Engineer: The target is bacterial transketolase 2, possibly a single domain of it: MNNIEIEKLIKISYEIRKDVINMLAKAGSGHLGGSLGMADIFTVLYFNELKHDPLQPDWELRDRVIVSNGHIAPVWYATLSNAGYFSKKELFSLRQFGSRLQGHPSRLSGLPGIESSSGSLGQGLSVAVGMALAAKFFQSNYRVFCLMGDGELQEGNVWEAFMSAGHYKLANLLAIVDRNRLQIDGNTEEVMSIEPLKNKIIDFNWNVLECDGNDIKDILRCFKSVSWSQKPTCVIANTVMGRGVKSIENDHLWHGKAPNNEEAINFLIELKDYYTKFLVNN

The starting minibinder is: DDFLNNKNLKNMSREEVLKEVEKLVKEFFGSVKVSSDGKKYYFEVKDDLDVIIEFEGDEAEVMVSDGSFKIHTKIPGEALRLIRLILKHLQ

Co-folded model of the target and the binder:
Amino acid sequence: MNNIEIEKLIKISYEIRKDVINMLAKAGSGHLGGSLGMADIFTVLYFNELKHDPLQPDWELRDRVIVSNGHIAPVWYATLSNAGYFSKKELFSLRQFGSRLQGHPSRLSGLPGIESSSGSLGQGLSVAVGMALAAKFFQSNYRVFCLMGDGELQEGNVWEAFMSAGHYKLANLLAIVDRNRLQIDGNTEEVMSIEPLKNKIIDFNWNVLECDGNDIKDILRCFKSVSWSQKPTCVIANTVMGRGVKSIENDHLWHGKAPNNEEAINFLIELKDYYTKFLVNN
Amino acid sequence: DDFLNNKNLKNMSREEVLKEVEKLVKEFFGSVKVSSDGKKYYFEVKDDLDVIIEFEGDEAEVMVSDGSFKIHTKIPGEALRLIRLILKHLQ
């Protein structure tokens, strides 16, 4: 990946973060911190890694995306809009009557891989395992990506899904763990420790990779390192909650909070300053 | 008058909001070119900086600096206060 292509991805991540802030300010509810933290992963995923076509959202050979940490739907919607699945104007219809951007959207909306549950119960990895197993059984060559939060790893059913995927050697499955070490009630290691995370997943017969989930170049390196052979892979993406808005970075109070208009303006100003370092002409 | 900002903002008509935004942009940047396509109102500044306002019923959508700031408000007069905040940063 050359510097021009990396700079293009950085510019896309900036647009996605602006859209997240603006969309949540209008909606008045949603999870700003988590969405900002995941923006770089979604950028690399949808603009570099996935086999997909926004003009053919039901394309049979498309890669499948399951978002198990459903509270980050805002960054997912902003990413889909920037990729061309629907217009950016529609982002401002979030949670409004008749909107395709609701908790239970219609399949006719054209939004692929939409969250099917109202809560974060760790069920997304089990769904992803089922899809990956079906692809293996029917000898389809599409891949399955499951994005999940590190707080979900406190749920026992997630480990059952890890065990099943490892047993069936689902090499077409990639789990991406958003490792920000924060949840609504504080630090994950202080609430219920999940460490040693990497070695536990390895023992379930998975490949495990780690990356800086807020460094587009490192995410690219990490995704390129996935073998897609013999074992499912888990990427532990280390992120900063609220990345890009310094005043709320690692502030768990912003995990489930949306900005008002004045807060959003101030956060957009902070975001511009953050990206100034990455968009300097050479 | 600072006290009138809150009460005046809640009771401002669209015409009053548009007039005050023109004054505000002139205050910060010296000149402004105002136009409309019947749906959106454009306040163009010397440097490719635009303020664009679209009204939908009693609500207003405001875009500043090529959409970098995109705010929605149920009180169109509030748009004036928020635009001032943005323009102060961009000055």
């Amino acid at each position: 990946m050359n510097n021009i292509e990396i700079e293009k991805l950085i510019k896309i991540s900036y647009e996605i973060r602006k859209d997240v802030i603006n969309m949540l300010a209008k909606a008045g509810s949603g999870h700003l911190g988590g969405s900002l933290g995941m923006a770089d992963i979604f950028t690399v995923l949808y603009f570099n890694e996935l086999k997909h076509d926004p003009l053919q959202p039901d394309w049979e050979l498309r890669d499948r995306v399951i978002v198990s940490n459903g509270h980050i739907a805002p960054v997912w919607y902003a990413t889909l809009s920037n990729a061309g699945y629907f217009s950016k104007k529609e982002l401002f219809s979030l949670r409004q009557f008749g909107s395709r951007l609701q908790g239970h959207p219609s399949r006719l909306s054209g939004l692929p891989g939409i969250e099917s549950s109202s809560g974060s119960l760790g069920q997304g990895l089990s769904v992803a395992v089922g899809m990956a197993l079906a692809a293996k059984f029917f000898q389809s060559n599409y891949r399955v990506f499951c994005l999940m939060g590190d707080g979900e790893l406190q749920e026992g059913n997630v480990w059952e899904a890890f065990m099943s995927a490892g047993h069936y050697k689902l090499a077409n499955l990639l789990a991406i763990v958003d490792r920000n070490r924060l949840q609504i009630d504080g630090n994950t290691e202080e609430v219920m420790s999940i460490e040693p995370l990497k070695n536990k997943i390895i023992d379930f017969n998975w490949n495990v990779l780690e990356c800086d989930g807020n460094d587009i170049k490192d995410i690219l390196r990490c995704f390129k390192s996935v073998s897609w052979s013999q074992k499912p892979t888990c990427v532990i993406a280390n992120t900063v909650m609220g990345r890009g808005v310094k005043s709320i970075e690692n502030d768990h109070l912003w995990h489930g909070k949306a900005p008002n208009n004045e807060e959003a303006i101030n956060f957009l100003i902070e975001l511009k300053d953050y990206y100034t370092k990455f968009l300097v002409n050479n | 008058d600072d006290f009138l900002n809150n009460k005046n903002l809640k009771n401002m008509s669209r015409e009053e909001v548009l007039k005050e935004v023109e004054k505000l942009v002139k205050e910060f940047f010296g000149s402004v070119k105002v136009s409309s396509d019947g749906k959106k109102y454009y306040f163009e500044v010397k440097d490719d900086l635009d303020v664009i306002i679209e009204f939908e019923g009693d609500e207003a959508e405001v875009m500043v600096s090529d959409g970098s700031f995109k705010i929605h408000t149920k009180i169109p007069g509030e748009a004036l206060r928020l635009i001032r905040l943005i323009l102060k940063h961009l000055q």

All structures and binding changes here are computed predictions, not laboratory measurements.

Is binding gained or reduced with Ser68 to Asp in the binder?

Analyst: Gained, by prediction. This loop serine hydrogen-bonds to target Lys18. Aspartate rests against that lysine and forms a salt bridge, so the complementary charge probably helps. This becomes the baseline.

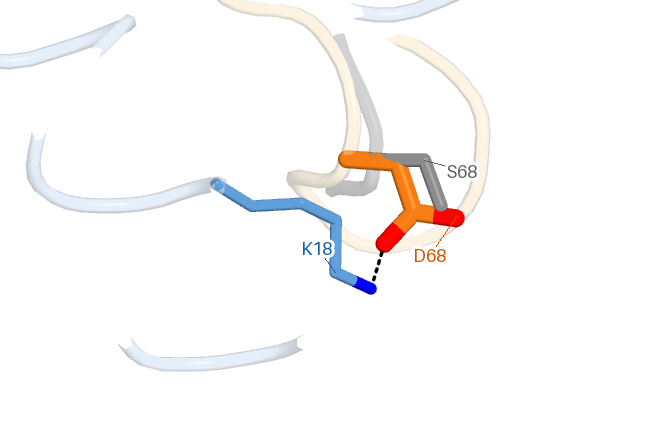
Ser68 to Asp near target Lys18, with the old side chain gray, the new one orange and target residues blue. Each close-up shows one of several predicted models, with close polar atoms joined by dashes; the discussion ignores those that don't recur across predictions.

Engineer: If we replace Ile71 with Ser, do we lose affinity?

Analyst: Yes, predicted affinity falls sharply. This strand isoleucine lies against target Ile265, which serine only grazes. Binder Phe69 also leaves Ile265, and binder Lys70 loses its backbone hydrogen bond to target Asn22. Hydrophobic contact seems important here, and the baseline stays.

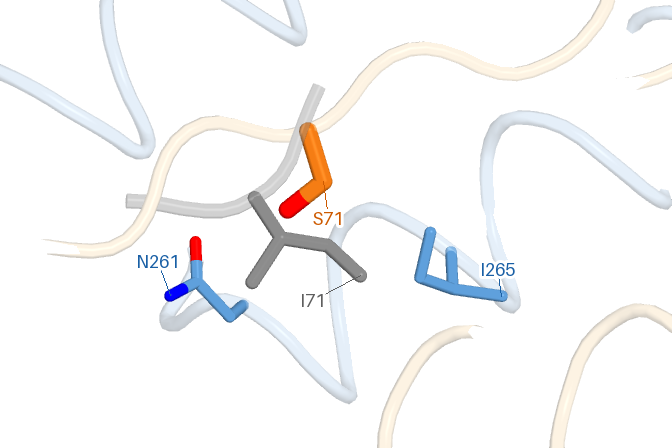
Ile71 to Ser beside target Asn261 and Ile265.

Engineer: Do Asp68 to Glu and Leu82 to Phe damage the interface?

Analyst: Yes, binding likely suffers, so neither is kept. The longer glutamate trades target Lys18 for Tyr14, Asn22 and Lys272. On the binder's third helix, phenylalanine meets the same target residues as leucine: Asn261, Glu262 and Ile265. Either replacement could be responsible.

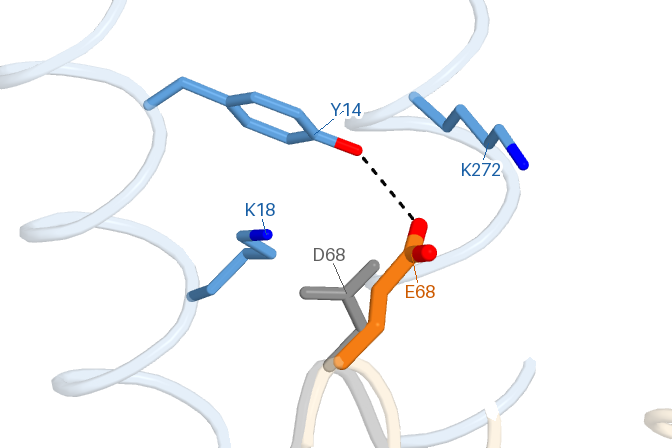
Asp68 to Glu with target Tyr14, Lys18 and Lys272.

Engineer: What would you anticipate from Thr73 to Pro with His89 to Tyr?

Analyst: A predicted improvement, and both carry forward. The loop proline brushes target Asn261, where threonine had no steady contact, and the helix tyrosine keeps histidine's contact with target Ile269. Binder Glu59 gains a salt bridge to target Lys26, and binder Glu78 a hydrogen bond to Asn261. The pair may subtly reseat the binder.

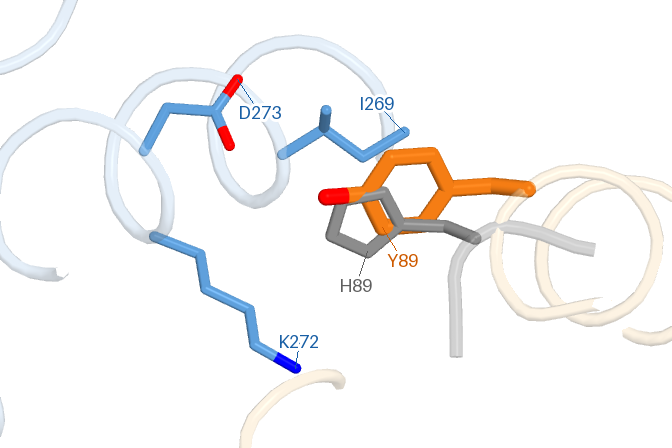
His89 to Tyr near target Ile269, Lys272 and Asp273.

Engineer: Does Lys70 to Phe reduce affinity?

Analyst: No, predicted affinity stays about level. The strand residue still lies against target Phe92, but its backbone hydrogen bond to target Asn22 disappears. Aromatic contact may offset that loss. The baseline keeps lysine.

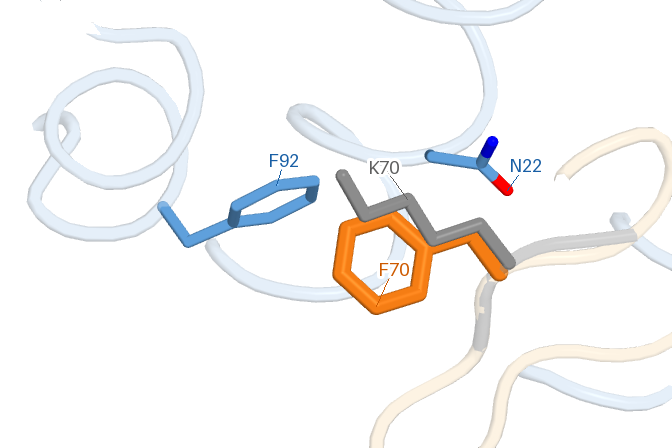
Lys70 to Phe beside target Asn22 and Phe92.

Engineer: How is the favorability of binding affected by Asp68 to Ser, Lys70 to Phe and Ile71 to Leu?

Analyst: It goes down in the prediction, leaving the baseline unchanged. Serine gives up aspartate's salt bridges to target Lys18 and Lys272, while leucine still meets target Ile265. Phe70 alone was neutral, so the lost charge is a plausible cause, though leucine may contribute.

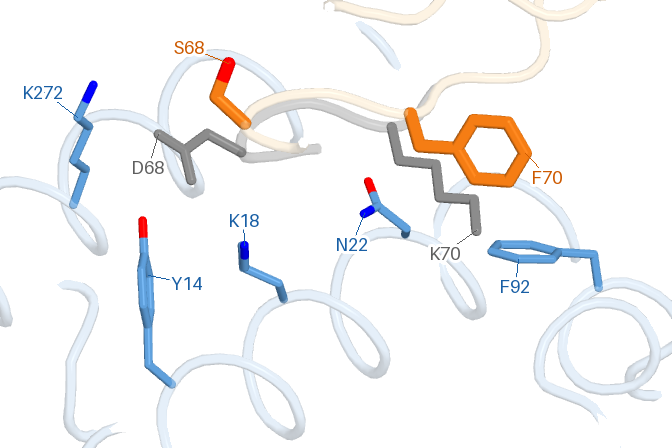
Asp68 to Ser and Lys70 to Phe with target Tyr14, Lys18, Asn22, Phe92 and Lys272.

Engineer: Is binding gained or reduced with Glu44 to Lys, Lys70 to Phe and Ile71 to Ser?

Analyst: Gained, as modelled, and this variant becomes the baseline. Position 44 has no steady target contact either way. Phenylalanine lies against target Asn22 and Phe92, while serine only skims target Asn261 and Ile265. The nearby loop gains contacts: binder Asp66 pairs with target Lys272, binder Gly67 hydrogen-bonds through its backbone to target Lys18, and binder Asp68 meets target Tyr14. No single replacement can take credit, but serine's earlier cost evidently depends on its surroundings.

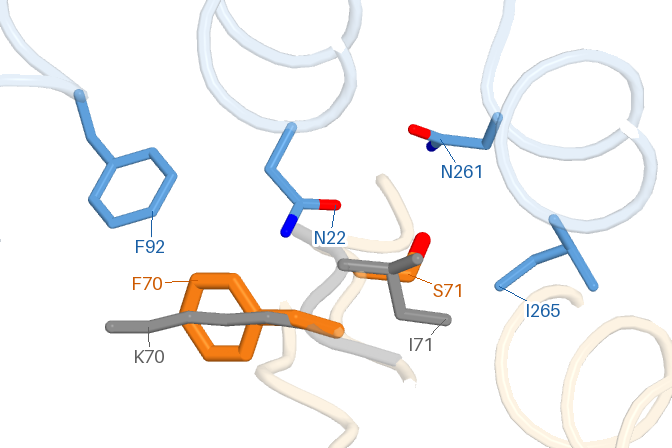
Lys70 to Phe and Ile71 to Ser with target Asn22, Phe92, Asn261 and Ile265.

Engineer: If we change Phe70 to Gly, Ser71 to Gln and Tyr89 to Asp, do we lose affinity?

Analyst: Yes, the predicted loss is large, and the binder can't be placed reliably. The baseline stays. Glycine removes the ring that met target Phe92. Tyr89 had come to lie along target Ile269, Lys272 and Asp273, hydrogen-bonding to the last, which an aspartate might repel. Individual blame remains uncertain.

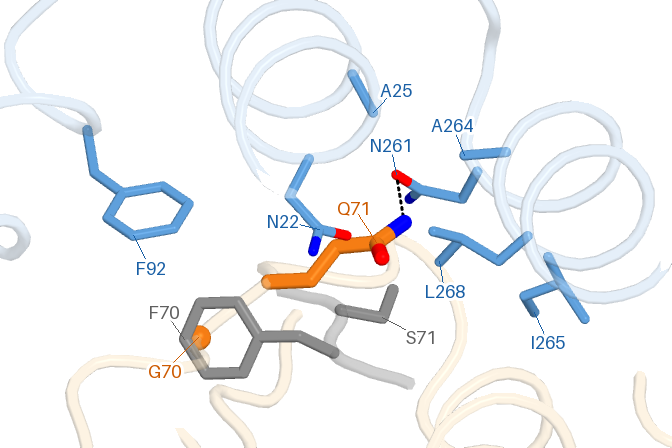
Ser71 to Gln and Phe70 to Gly with target Asn22, Ala25, Phe92, Asn261, Ala264, Ile265 and Leu268.

Engineer: Can you tell me whether Gly67 to Trp damages the interface?

Analyst: Yes, binding likely suffers badly, so glycine stays. The backbone hydrogen bond to target Lys18 goes, tryptophan finds no steady partner, and binder Asp68 loses target Tyr14. The loop probably needs glycine's small size or backbone freedom.

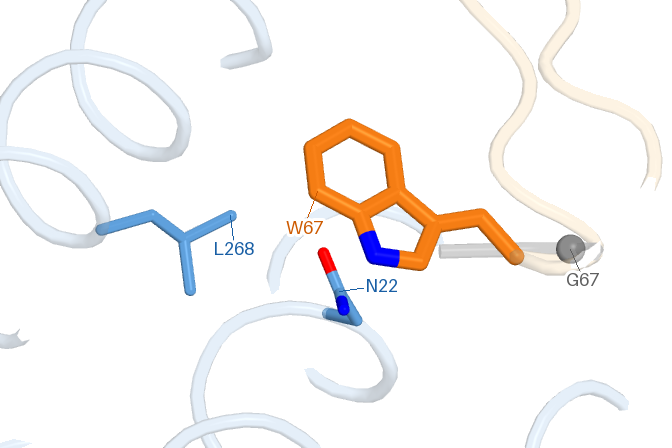
Gly67 to Trp near target Asn22 and Leu268, with the old binder laid onto the new pose.

Engineer: What outcome would you anticipate for Glu78 to Gln?

Analyst: A steep predicted decline, so we keep glutamate. From the third helix it hydrogen-bonds to target Asn261, which glutamine hardly reaches. Their sizes are similar, suggesting that the charged carboxylate is the better hydrogen-bond acceptor here.

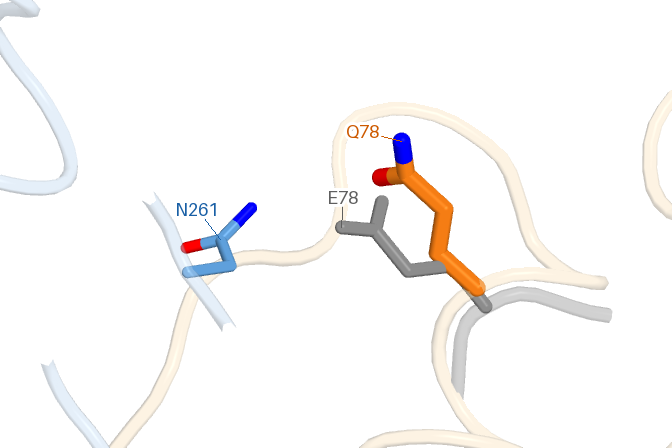
Glu78 to Gln beside target Asn261.

Engineer: Does Ile75 to Ser reduce affinity?

Analyst: No, it raises predicted affinity and joins the baseline. Neither residue at this loop position steadily touches the target, but binder Leu82 regains contact with target Ile265. The effect is presumably indirect, and the contacts don't fully explain it.

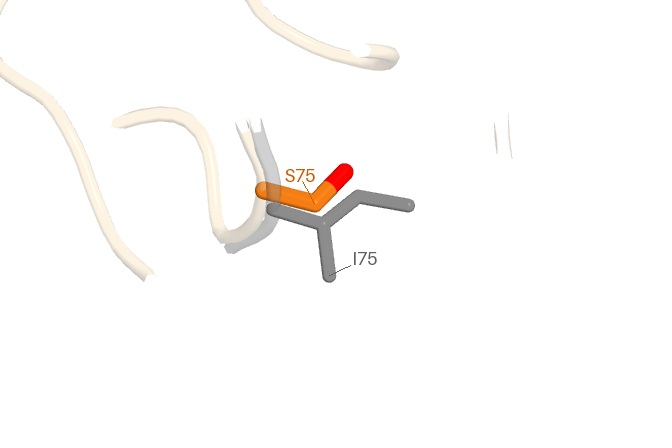
Ile75 to Ser, with no target residue close enough to draw.

Engineer: How is the favorability of binding affected by Phe70 to Leu with Ile86 to Trp?

Analyst: It drops greatly in the prediction, so neither is kept. Leucine retains target Phe92 but loses Asn22. Tryptophan extends this helix position's reach from target Ile265 to Leu268 and Ile269, yet the binder's loop loses its bonds to target Tyr14 and, through Asp66 and Gly67, to target Lys272 and Lys18. The bulky ring may displace the loop, though the replacements aren't separated.

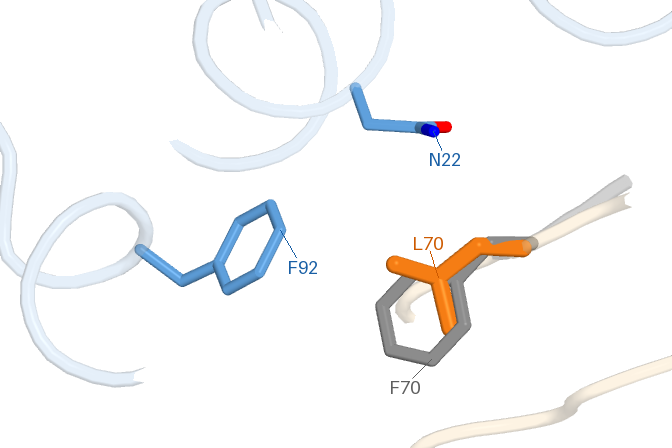
Phe70 to Leu beside target Asn22 and Phe92.

Engineer: Is binding gained or reduced with Glu59 to His?

Analyst: Neither, as computed, and the baseline stands. This strand position loses its salt bridge to target Lys26, and histidine finds no steady substitute. That bridge apparently contributes little.

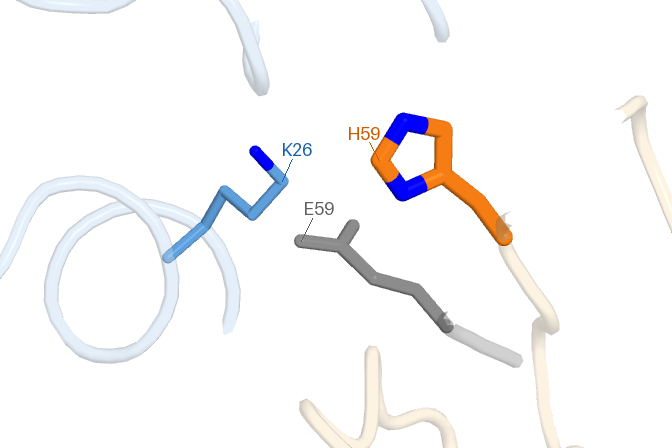
Glu59 to His near target Lys26.

Engineer: If we replace Phe70 with Arg, do we lose affinity?

Analyst: No, predicted affinity is roughly kept. Arginine also lies against target Asn22 and Phe92, so a long chain with a flat end seems able to stand in for the ring. The baseline retains phenylalanine.

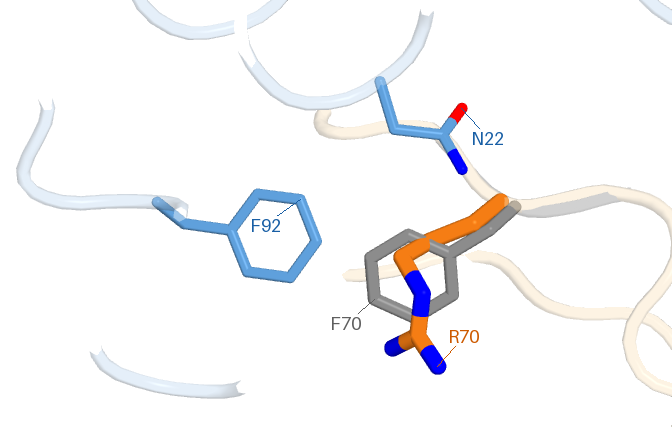
Phe70 to Arg beside target Asn22 and Phe92.

Engineer: Do Gly67 to Ser, Ser71 to Asn and Ile86 to Ala damage the interface?

Analyst: Yes, binding likely suffers severely, and none carries forward. No dependable binding arrangement emerges, so new contacts can't be read. Serine may disturb the loop that met target Lys18, and alanine shortens a side chain that met target Ile265. Asparagine could also contribute.

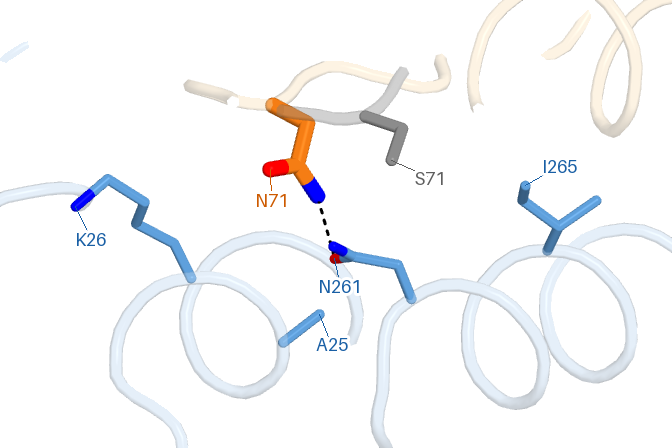
Ser71 to Asn near target Ala25, Lys26, Asn261 and Ile265.

Engineer: What would you anticipate from Glu78 to Asp?

Analyst: A predicted decline, milder than with glutamine, and glutamate stays. Aspartate keeps the charge but loses the hydrogen bond to target Asn261. Together, these variants suggest that both charge and reach matter.

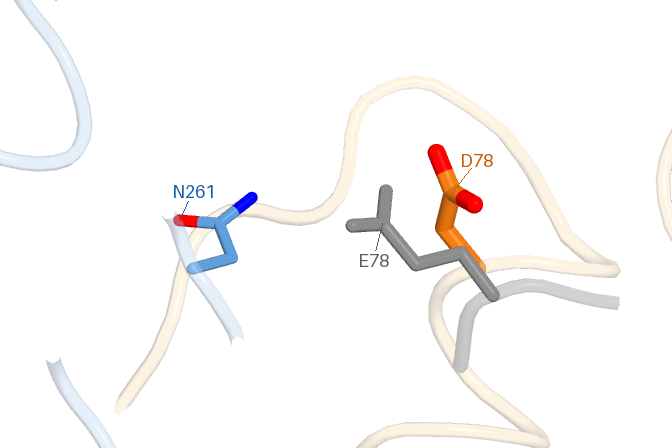
Glu78 to Asp near target Asn261.

Engineer: Does Glu59 to Asp with Lys74 to Arg reduce affinity?

Analyst: No, predicted affinity is much the same, as is the baseline. Aspartate loses the salt bridge to target Lys26. The loop lysine sat near that same positive charge, whereas arginine hydrogen-bonds to the backbone of target Ala25. These effects may cancel or simply be small.

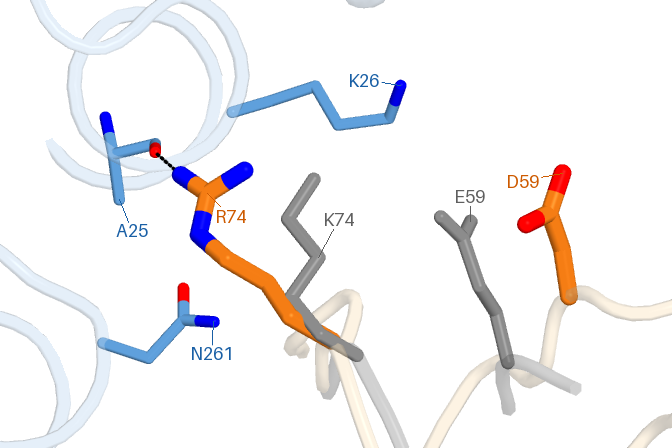
Lys74 to Arg and Glu59 to Asp with target Ala25, Lys26 and Asn261.

Engineer: Which design is best overall?

Analyst: The variant that added Ser75, which also carries Lys44, Asp68, Phe70, Ser71, Pro73 and Tyr89. It is predicted to bind far better than the start, with a confidently modelled interface: DDFLNNKNLKNMSREEVLKEVEKLVKEFFGSVKVSSDGKKYYFKVKDDLDVIIEFEGDEAEVMVSDGDFFSHPKSPGEALRLIRLILKYLQ

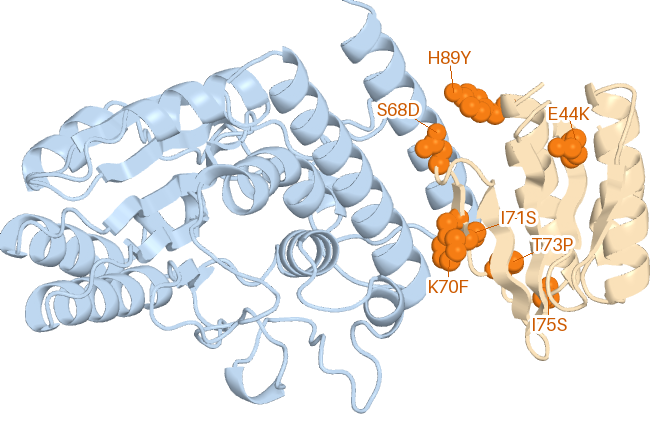
The final complex, with the target pale blue, the binder pale orange and side chains that differ from the start as orange spheres.

Engineer: What does this target want from a binder?

Analyst: The predictions favor a hydrophobic face against target Ile265, Leu268 and Ile269, supplied by binder Phe69, Leu82, Leu85, Ile86 and Tyr89, whose side chain also hydrogen-bonds to target Asp273. They favor an acidic loop, with binder Asp66 and Asp68 around Gly67, facing target Tyr14, Lys18 and Lys272. Binder position 78 wants glutamate for target Asn261, and position 70 accepts phenylalanine, arginine or lysine against target Phe92. The salt bridge to target Lys26 looks optional.

They argue against bulk at binder position 67 and against neutralizing or shortening Glu78. Large size changes at 86 also look risky, though they appear only alongside other replacements, and serine at 71 suits only some surrounding sequences.